# Reshaping a minibinder against the arsenate reductase ArsC2

The starting design is a helical minibinder of 71 residues that sits mostly against loops of its target, the protein-tyrosine-phosphatase (arsenate reductase) ArsC2.

Target sequence: MRLLFICVGNTCRSQMAEAVAKSMGHEAESAGTSPGLEVARDAIRVTEDIGIDMSGQYPKSVDNIDSSGFDRIISMGCGVECPALPIDDDWGLEDPVGRGKDFYRSTLEEIKQRLLALQ

Starting design: QSDKELFQEFLQALKEGKSELAVRLFEQMIRQMSHKTMNRHFEQAYKDAVLRKLIRKFYAENEQFEKVAHQ

This is the structural model for those sequences.
């Protein structure tokens, strides 16, 4: 599938979702409604701990995404900042920023379960 | 000095391994540039694999900027 993952910062949840989806053989991208400057180090660490490389990923703005090329557009939980894109699913994941590596790991595990359920 | 010129000086300092200069230039970028403008320049730079590695090394060596990077 060709998947688009959306969150606010595009530094944590949506980046991990992109990486895991690619590792499962999907084509995946991610974007943010108010993107940060760099992917969170804890997101990279916990994802690399399970053998998934994120080195090519970076925060990018949803404003330049052409939504017509995706099979599914999935929100990580955009709250009041949801873009005017045709969102197919909202996973409602809690923001792991500042919550420590164990919280990032639990977020990563939930992402894996949700991606397995798409098949 | 334009935002583009300032950002290019920052990238050049990274390429040359001038760590203290890179810190000073990044601090100037924070003072001069909006977050949206900074994001636009970093997004473009991240398309280049060499620059991406250099920028990530900069953040890894300068954890004081972690919070800024994720806002």
């Amino acid at each position: 599938m060709r998947l688009l993952f959306i969150c606010v910062g595009n530094t944590c949840r949506s980046q991990m979702a992109e990486a895991v989806a690619k590792s499962m053989g999907h084509e995946a991208e991610s974007a943010g409604t108010s993107p940060g400057l760099e992917v969170a180090r804890d997101a990279i660490r916990v994802t690399e701990d399970i053998g998934i490389d994120m080195s090519g990923q970076y925060p990018k703005s949803v404003d330049n995404i052409d939504s017509s090329g995706f099979d599914r557009i999935i929100s990580m939980g955009c709250g009041v900042e949801c873009p005017a894109l045709p969102i197919d699913d909202d996973w409602g994941l809690e923001d792991p920023v500042g919550r420590g590596k164990d919280f990032y790991r639990s977020t990563l595990e939930e992402i894996k379960q949700r991606l397995l359920a798409l098949q | 000095q334009s935002d583009k010129e300032l950002f290019q000086e920052f990238l050049q300092a990274l390429k040359e391994g001038k760590s203290e200069l890179a810190v000073r230039l990044f601090e100037q970028m924070i003072r001069q540039m909006s977050h949206k403008t900074m994001n636009r320049h970093f997004e473009q730079a991240y398309k280049d694999a060499v620059l991406r590695k250099l920028i990530r090394k900069f953040y890894a060596e300068n954890e004081q900027f972690e919070k800024v990077a994720h806002q």

All structures and binding outcomes here come from computation, and none has been measured.

Binder helix 3 gathers His35, Met38, Phe42 and Tyr46 around target Leu37, while its Glu43 lies against target Tyr58 and Lys60. From binder helix 4, Arg56 and Tyr59 meet target Glu38. Further along, binder Glu63 pairs with target Arg41, and binder Ala69 shares a backbone hydrogen bond with target Leu37.

## Round 1: p.His35Phe

What does a nonpolar ring in place of this helix 3 histidine do?

Predicted affinity is about the same. The binder trades a hydrogen bond to the backbone of target Pro35 for packing against Gly36, while still touching Leu37. The exchange appears even, and the starting design remains the running best.

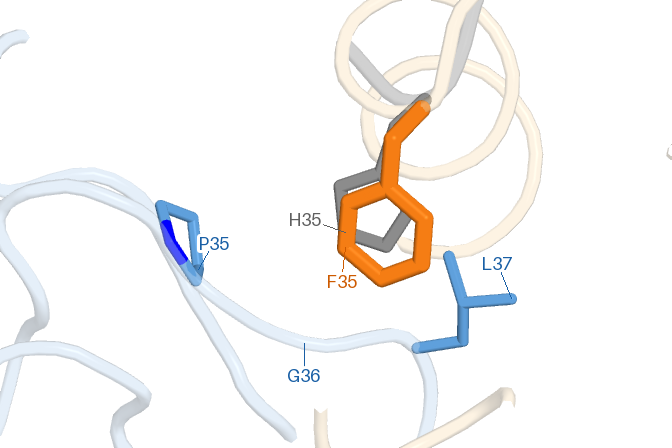
The p.His35Phe site, with the old side chain gray, the new one orange, and target Pro35, Gly36 and Leu37 blue. Throughout, dashed lines are the polar contacts of just the one model drawn; some don't hold up in repeat predictions, and the text doesn't count them.

## Round 2: p.Asn39Gln

Does lengthening this helix 3 amide by one carbon matter?

Computed binding goes up sharply. Binder Asn39 touches target Pro35 and hydrogen-bonds to the Gly36 backbone; glutamine gives up that bond but rests against both Pro35 and Leu37. Binder His35 also exchanges its hydrogen bond for contact with target Gly36. The longer, still neutral side chain may fit this loop more comfortably. The substitution is carried forward.

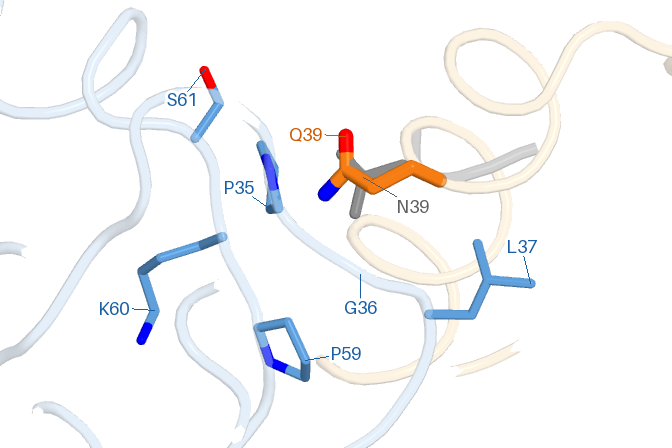
The p.Asn39Gln substitution beside target Pro35, Gly36 and Leu37.

## Round 3: p.Lys47Ala

What follows from trimming this helix 3 lysine to a methyl group?

The variant is inferior by the score and is dropped. Binder Lys47 only grazes target Tyr58, and alanine has no lasting contact. Binder His70 also loses a hydrogen bond to the backbone of target Glu38, but others form elsewhere, so the contacts offer no clear explanation.

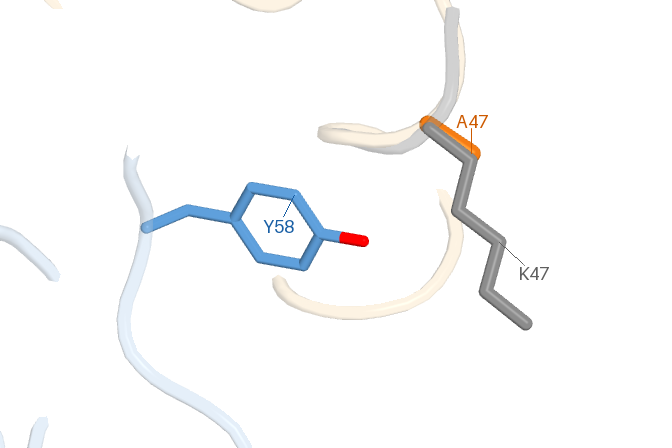
The p.Lys47Ala substitution near target Tyr58.

## Round 4: p.Tyr46His + p.Tyr59Trp

How does the design fare with a smaller ring on helix 3 and a larger one on helix 4?

The pair is predicted to boost binding and joins the running best. Binder His46 keeps tyrosine's hydrogen bond to target Glu38 and contact with Tyr58, but loses the bond to the Leu37 backbone. Binder Trp59 covers target Leu37 as well as Glu38, and binder Arg56 gains contacts with target Ile44 and Met54. The broad indole plausibly buries more nonpolar surface, though this round cannot separate the two substitutions.

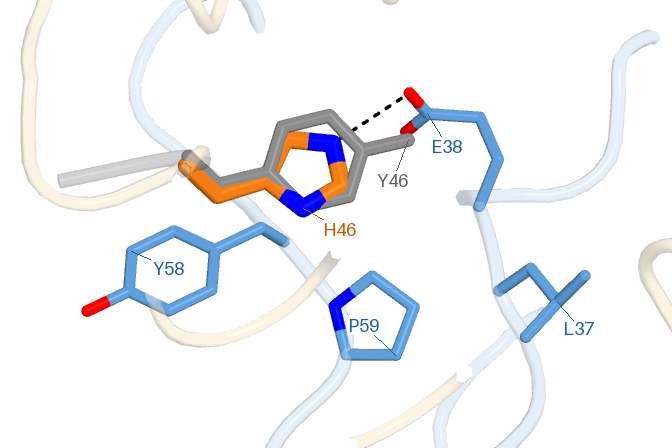
The p.Tyr46His substitution among target Leu37, Glu38 and Tyr58.

## Round 5: p.His41Phe

What changes when another helix 3 histidine becomes phenylalanine?

Computed binding hardly moves. Neither side chain holds a contact with the target, which probably explains the indifference. The binder keeps His41.

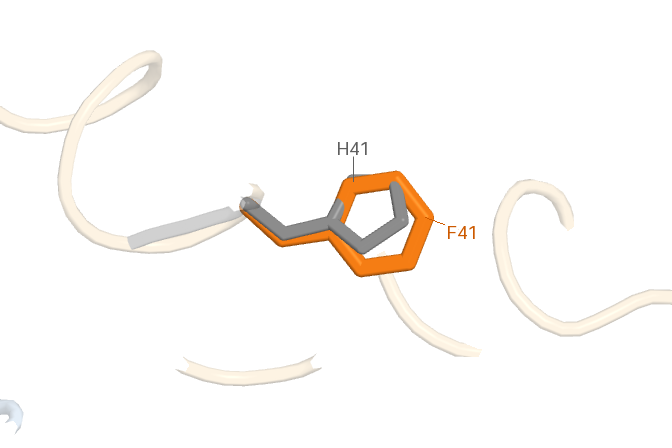
The p.His41Phe site, with no target residue near enough to draw.

## Round 6: p.His46Tyr + p.Trp59Phe

What if tyrosine returns to helix 3 while the helix 4 ring shrinks?

Predicted affinity stays about level, and the running best stands. Binder Tyr46 regains its hydrogen bond to the backbone of target Leu37, and binder Phe59 covers target Leu37 and Glu38 as tryptophan does. This variant differs from the round 2 design only in lacking the hydroxyl of binder Tyr59, which suggests that the round 4 gain owes more to position 59 than to 46.

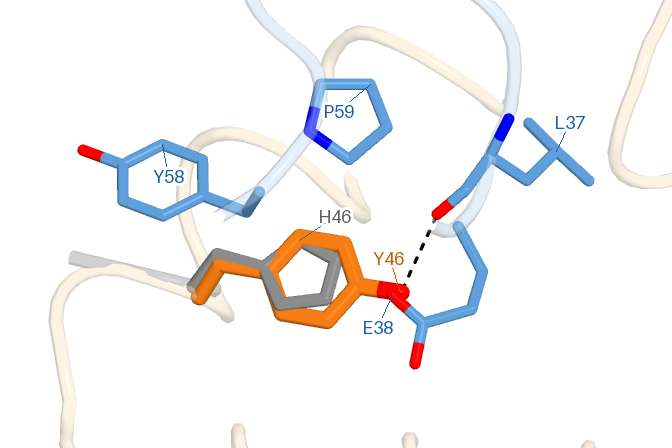
The p.His46Tyr substitution with target Leu37, Glu38 and Tyr58.

## Round 7: p.Ala49Glu

Does an added negative charge on helix 4 register?

The variant is roughly equal by the score and is not kept. Neither alanine nor glutamate steadily engages the target, so the charge seems to have no partner there.

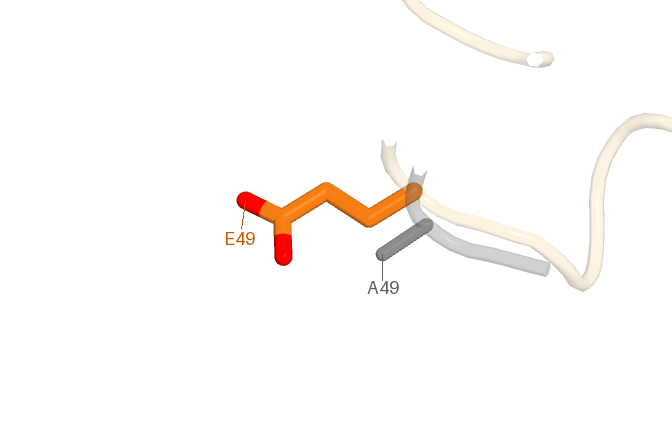
The p.Ala49Glu site, too far from the target for any of its residues to appear.

## Round 8: p.Gln39Phe

How does an aromatic ring compare with the helix 3 glutamine?

Computed binding is essentially unchanged. The ring stays on target Pro35 but leaves Leu37 for Pro59, Lys60 and Ser61. Meanwhile, binder Glu43 loses its hold on target Tyr58, Lys60 and Ser61, so gains and losses may cancel. The binder retains Gln39.

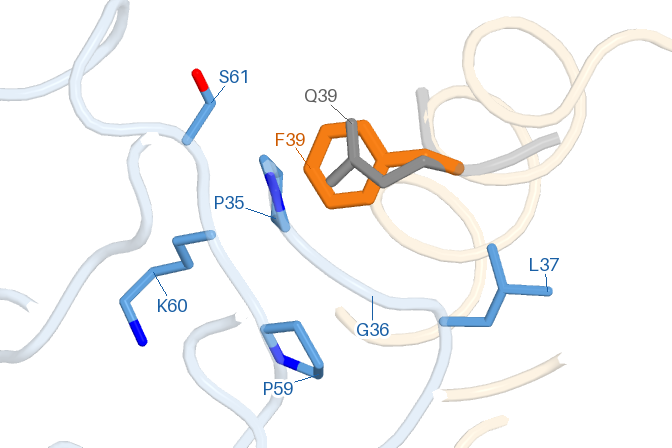
The p.Gln39Phe substitution with target Pro35, Leu37, Pro59, Lys60 and Ser61.

## Round 9: p.Lys47Gln

What happens when this helix 3 lysine becomes a neutral amide?

Predicted affinity barely shifts, and lysine stays. Both side chains merely brush target Tyr58. Set beside the alanine result, this hints that length matters more than charge at binder position 47.

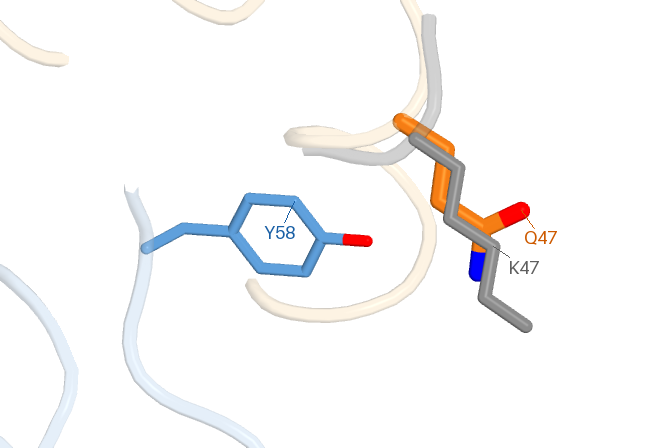
The p.Lys47Gln substitution next to target Tyr58.

## Round 10: p.His35Tyr + p.Gln39Ile

How does helix 3 do with two more hydrophobic side chains?

Computed binding goes down steeply, and both are discarded. Binder Tyr35 still touches target Leu37, and binder Ile39 still touches target Pro35 and Leu37. The losses lie elsewhere: binder Glu43 releases target Tyr58 and Ser61, and binder His70 loses a hydrogen bond to target Thr11. Branched isoleucine might alter how the helix sits, but either substitution could be responsible.

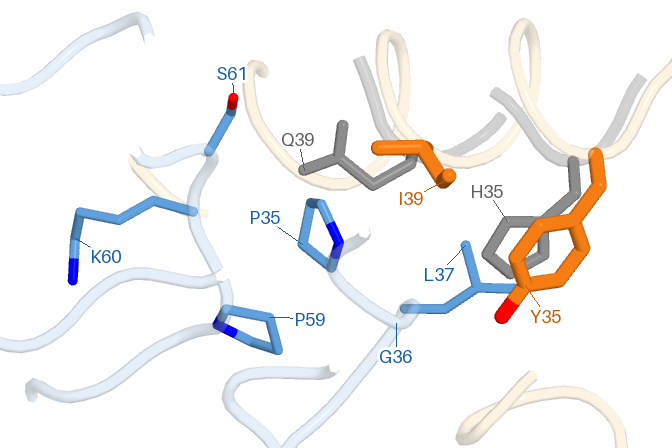
The p.His35Tyr + p.Gln39Ile pair around target Pro35, Gly36 and Leu37.

## Round 11: p.Glu43Asp + p.His46Glu

What comes of shortening one acid on helix 3 and adding another?

Predicted affinity is far lower, so the running best is unchanged. Binder Asp43 keeps target Lys60 and Asn64 but no longer reaches Tyr58 or the Ser61 backbone. Binder Glu46 lacks histidine's hydrogen bond to target Glu38, which also loses its salt bridge with binder Arg56. Shorter reach and repulsion between acids are both plausible causes.

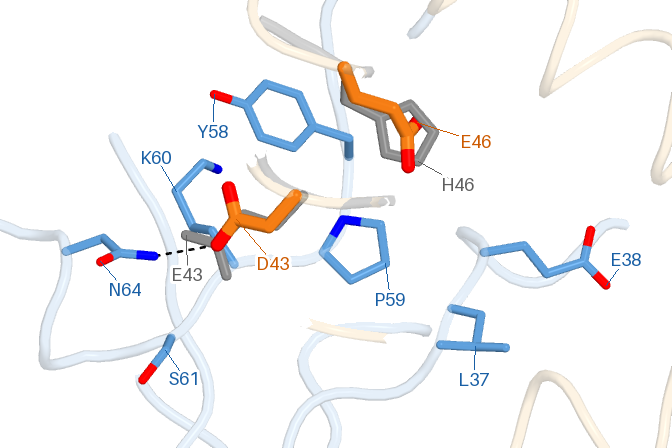
The p.Glu43Asp + p.His46Glu pair with target Glu38, Tyr58, Lys60, Ser61 and Asn64.

## Round 12: p.His46Val + p.Arg56Tyr

What is the effect of valine on helix 3 together with tyrosine on helix 4?

The pair is predicted to diminish binding greatly and is set aside. Binder Val46 touches target Tyr58, but its side chain cannot hydrogen-bond to Glu38. Binder Arg56 supplies a salt bridge to target Glu38, packing against Ile44, and hydrogen bonds to the Met54 and Gln57 backbones; tyrosine keeps none of these. Dismantling this largely polar network probably explains the drop, although each substitution's share is unknown.

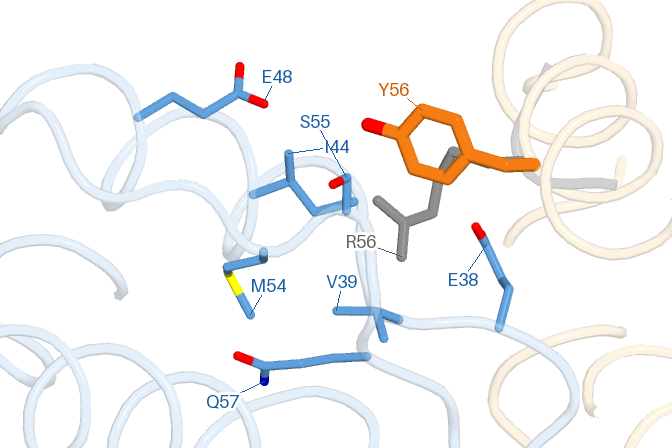
The p.Arg56Tyr substitution with target Glu38, Ile44, Met54 and Gln57.

## Round 13: p.Gln39Lys

What if the helix 3 glutamine becomes a positively charged lysine?

The variant is far inferior by the score and is not adopted. Lysine keeps contact with target Pro35 and Leu37 and even adds hydrogen bonds to Ser34 and the Pro35 backbone. However, binder His35 leaves target Leu37, and binder Glu43 leaves target Tyr58. A positive charge near target Lys60 may also be costly. Extra hydrogen bonds do not guarantee higher predicted affinity.

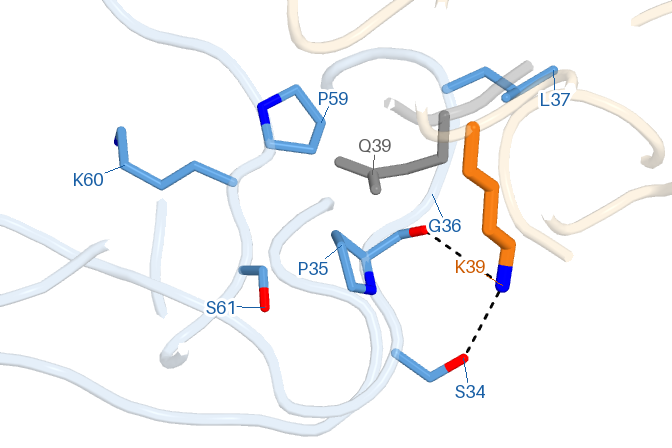
The p.Gln39Lys substitution near target Ser34, Pro35, Leu37 and Lys60.

## Round 14: p.Glu43Tyr + p.Arg56Asn

How does the design respond when charged residues on helices 3 and 4 turn neutral?

Computed binding goes down, and neither substitution is kept. Binder Tyr43 lies against target Tyr58, Lys60 and Asn64 without glutamate's hydrogen bonds. Binder Asn56 only skims target Arg41 and Ser55, and target Glu38 loses both the salt bridge and its hydrogen bond with binder His46. Ring packing apparently cannot make up for these polar losses.

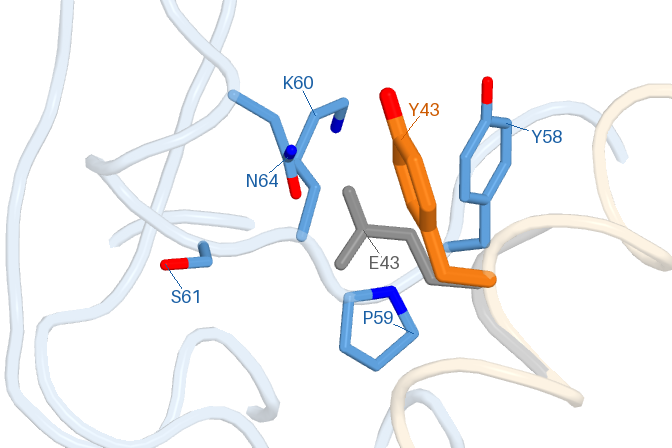
The p.Glu43Tyr substitution beside target Tyr58, Lys60, Ser61 and Asn64.

## Round 15: p.Arg52Leu

What does leucine do in place of this helix 4 arginine?

Predicted affinity is little changed. Leucine preserves the contact with target Gly56 and forfeits a hydrogen bond to the Ser55 backbone, which therefore looks dispensable. The running best keeps Arg52.

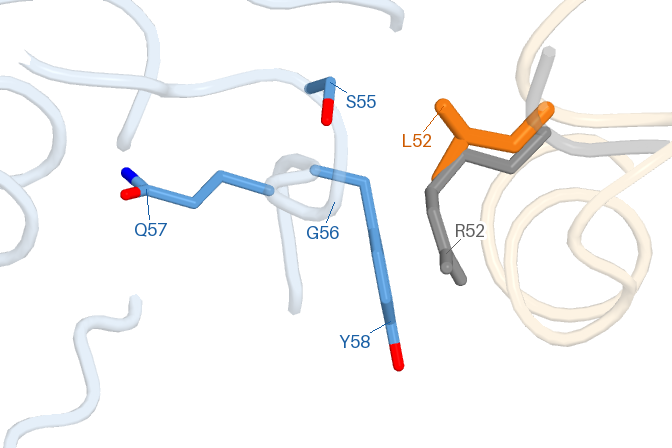
The p.Arg52Leu substitution by target Ser55 and Gly56.

## Round 16: p.Trp59Lys

How does a flexible cation compare with the helix 4 tryptophan?

Lysine is predicted to diminish binding severely, so tryptophan stays. Binder Lys59 gains a salt bridge to target Glu38 and a hydrogen bond to the Val39 backbone, but abandons Leu37. Binder His46 also loses its hydrogen bond to target Glu38. Given how phenylalanine fares in round 6, this position seems to favor aromatic cover over another charge pair.

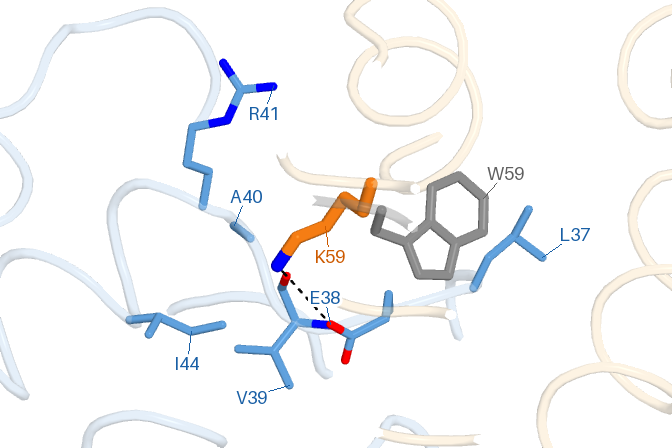
The p.Trp59Lys substitution with target Leu37, Glu38, Val39 and Arg41.

## Round 17: p.His35Ile + p.Glu43Ile

What results from placing two isoleucines on helix 3?

Predicted affinity is much lower, and the pair is dropped. Binder Ile35 maintains contact with target Leu37. Binder Ile43 scarcely reaches target Tyr58 and Pro59 and cannot replace glutamate's hydrogen bonds to Ser61 and Asn64. The contacts point toward position 43, though they do not isolate it.

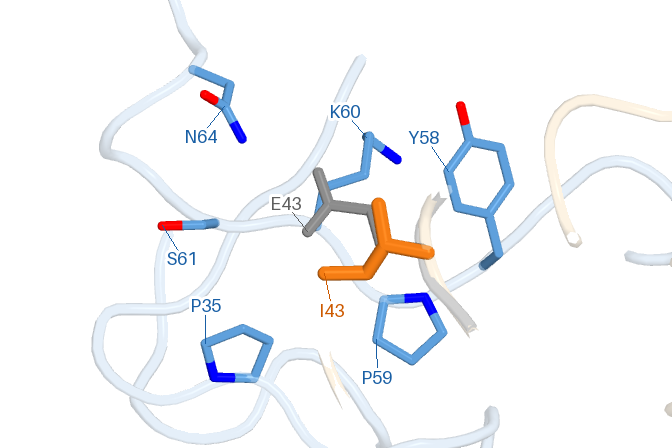
The p.Glu43Ile substitution among target Tyr58, Pro59, Ser61 and Asn64.

## Round 18: p.Phe42Asp

What happens when a small acid replaces this helix 3 ring?

Computed binding goes down a long way, and phenylalanine is retained. Binder Phe42 rests against target Leu37, whereas the variant cannot be placed reliably, so its contacts are unknown. Putting a charge into a nonpolar patch may disrupt the interface, the binder's own packing, or both.

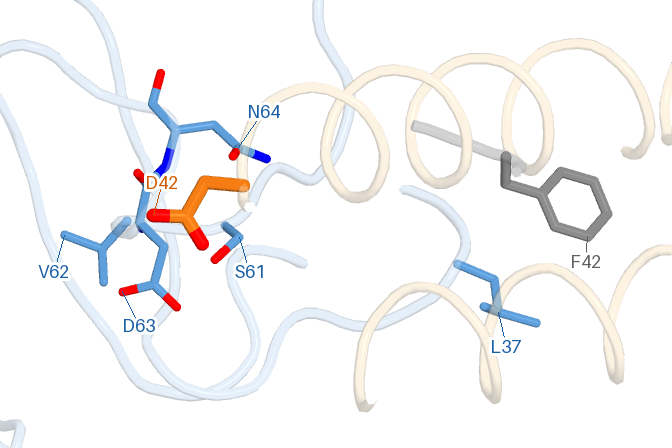
The p.Phe42Asp variant overlaid on the earlier design's pose, near target Leu37, Ser61, Val62 and Asp63.

## Round 19: p.Ala69Leu

What does a larger aliphatic side chain do on helix 5?

The variant is superior by the score and becomes the running best. Binder Leu69 keeps alanine's backbone hydrogen bond with target Leu37 and adds packing against Thr11, Glu38 and Ala40. Neighboring binder His70 gains contact with target Val97. Leucine likely fills space that alanine leaves open.

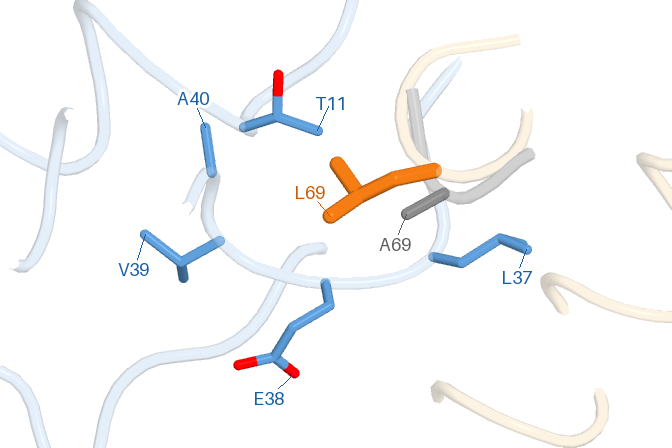
The p.Ala69Leu substitution with target Thr11, Leu37, Glu38 and Ala40.

## What this target wants from a binder

The best design overall carries p.Asn39Gln + p.Tyr46His + p.Tyr59Trp + p.Ala69Leu. Its predicted affinity is far higher than that of the starting design, and its interface is modelled with confidence.

Final design: QSDKELFQEFLQALKEGKSELAVRLFEQMIRQMSHKTMQRHFEQAHKDAVLRKLIRKFWAENEQFEKVLHQ

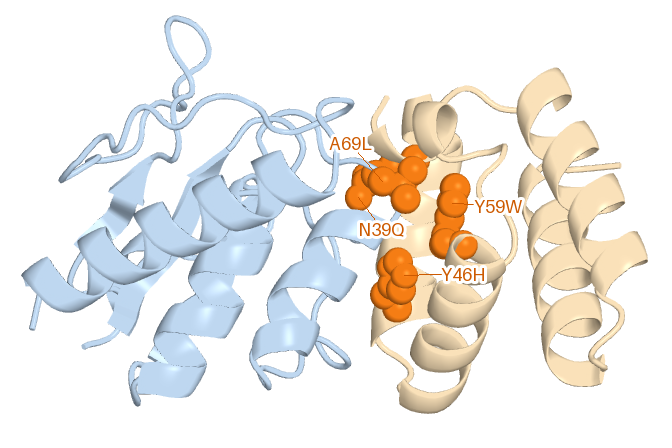
The whole final complex, with the target pale blue, the binder pale orange, and side chains that differ from the start as orange spheres.

The predictions favor nonpolar cover around target Leu37, supplied by binder Met38, Phe42 and tryptophan or perhaps phenylalanine at 59, with Leu69 extending the packing toward target Thr11 and Ala40. Binder position 39 does best with glutamine or phenylalanine.

They also favor polar partners with enough reach. Binder Arg56 and histidine or tyrosine at 46 engage target Glu38, while binder Glu43 hydrogen-bonds to target Ser61 and Asn64. The evidence for these three binder positions comes only from paired substitutions.

Binder positions 35, 41, 49 and 52 tolerate the single substitutions tried. The predictions argue against lysine at 39 or 59, aspartate at 42, alanine at 47, and combinations that remove Glu43 or Arg56 from the binder.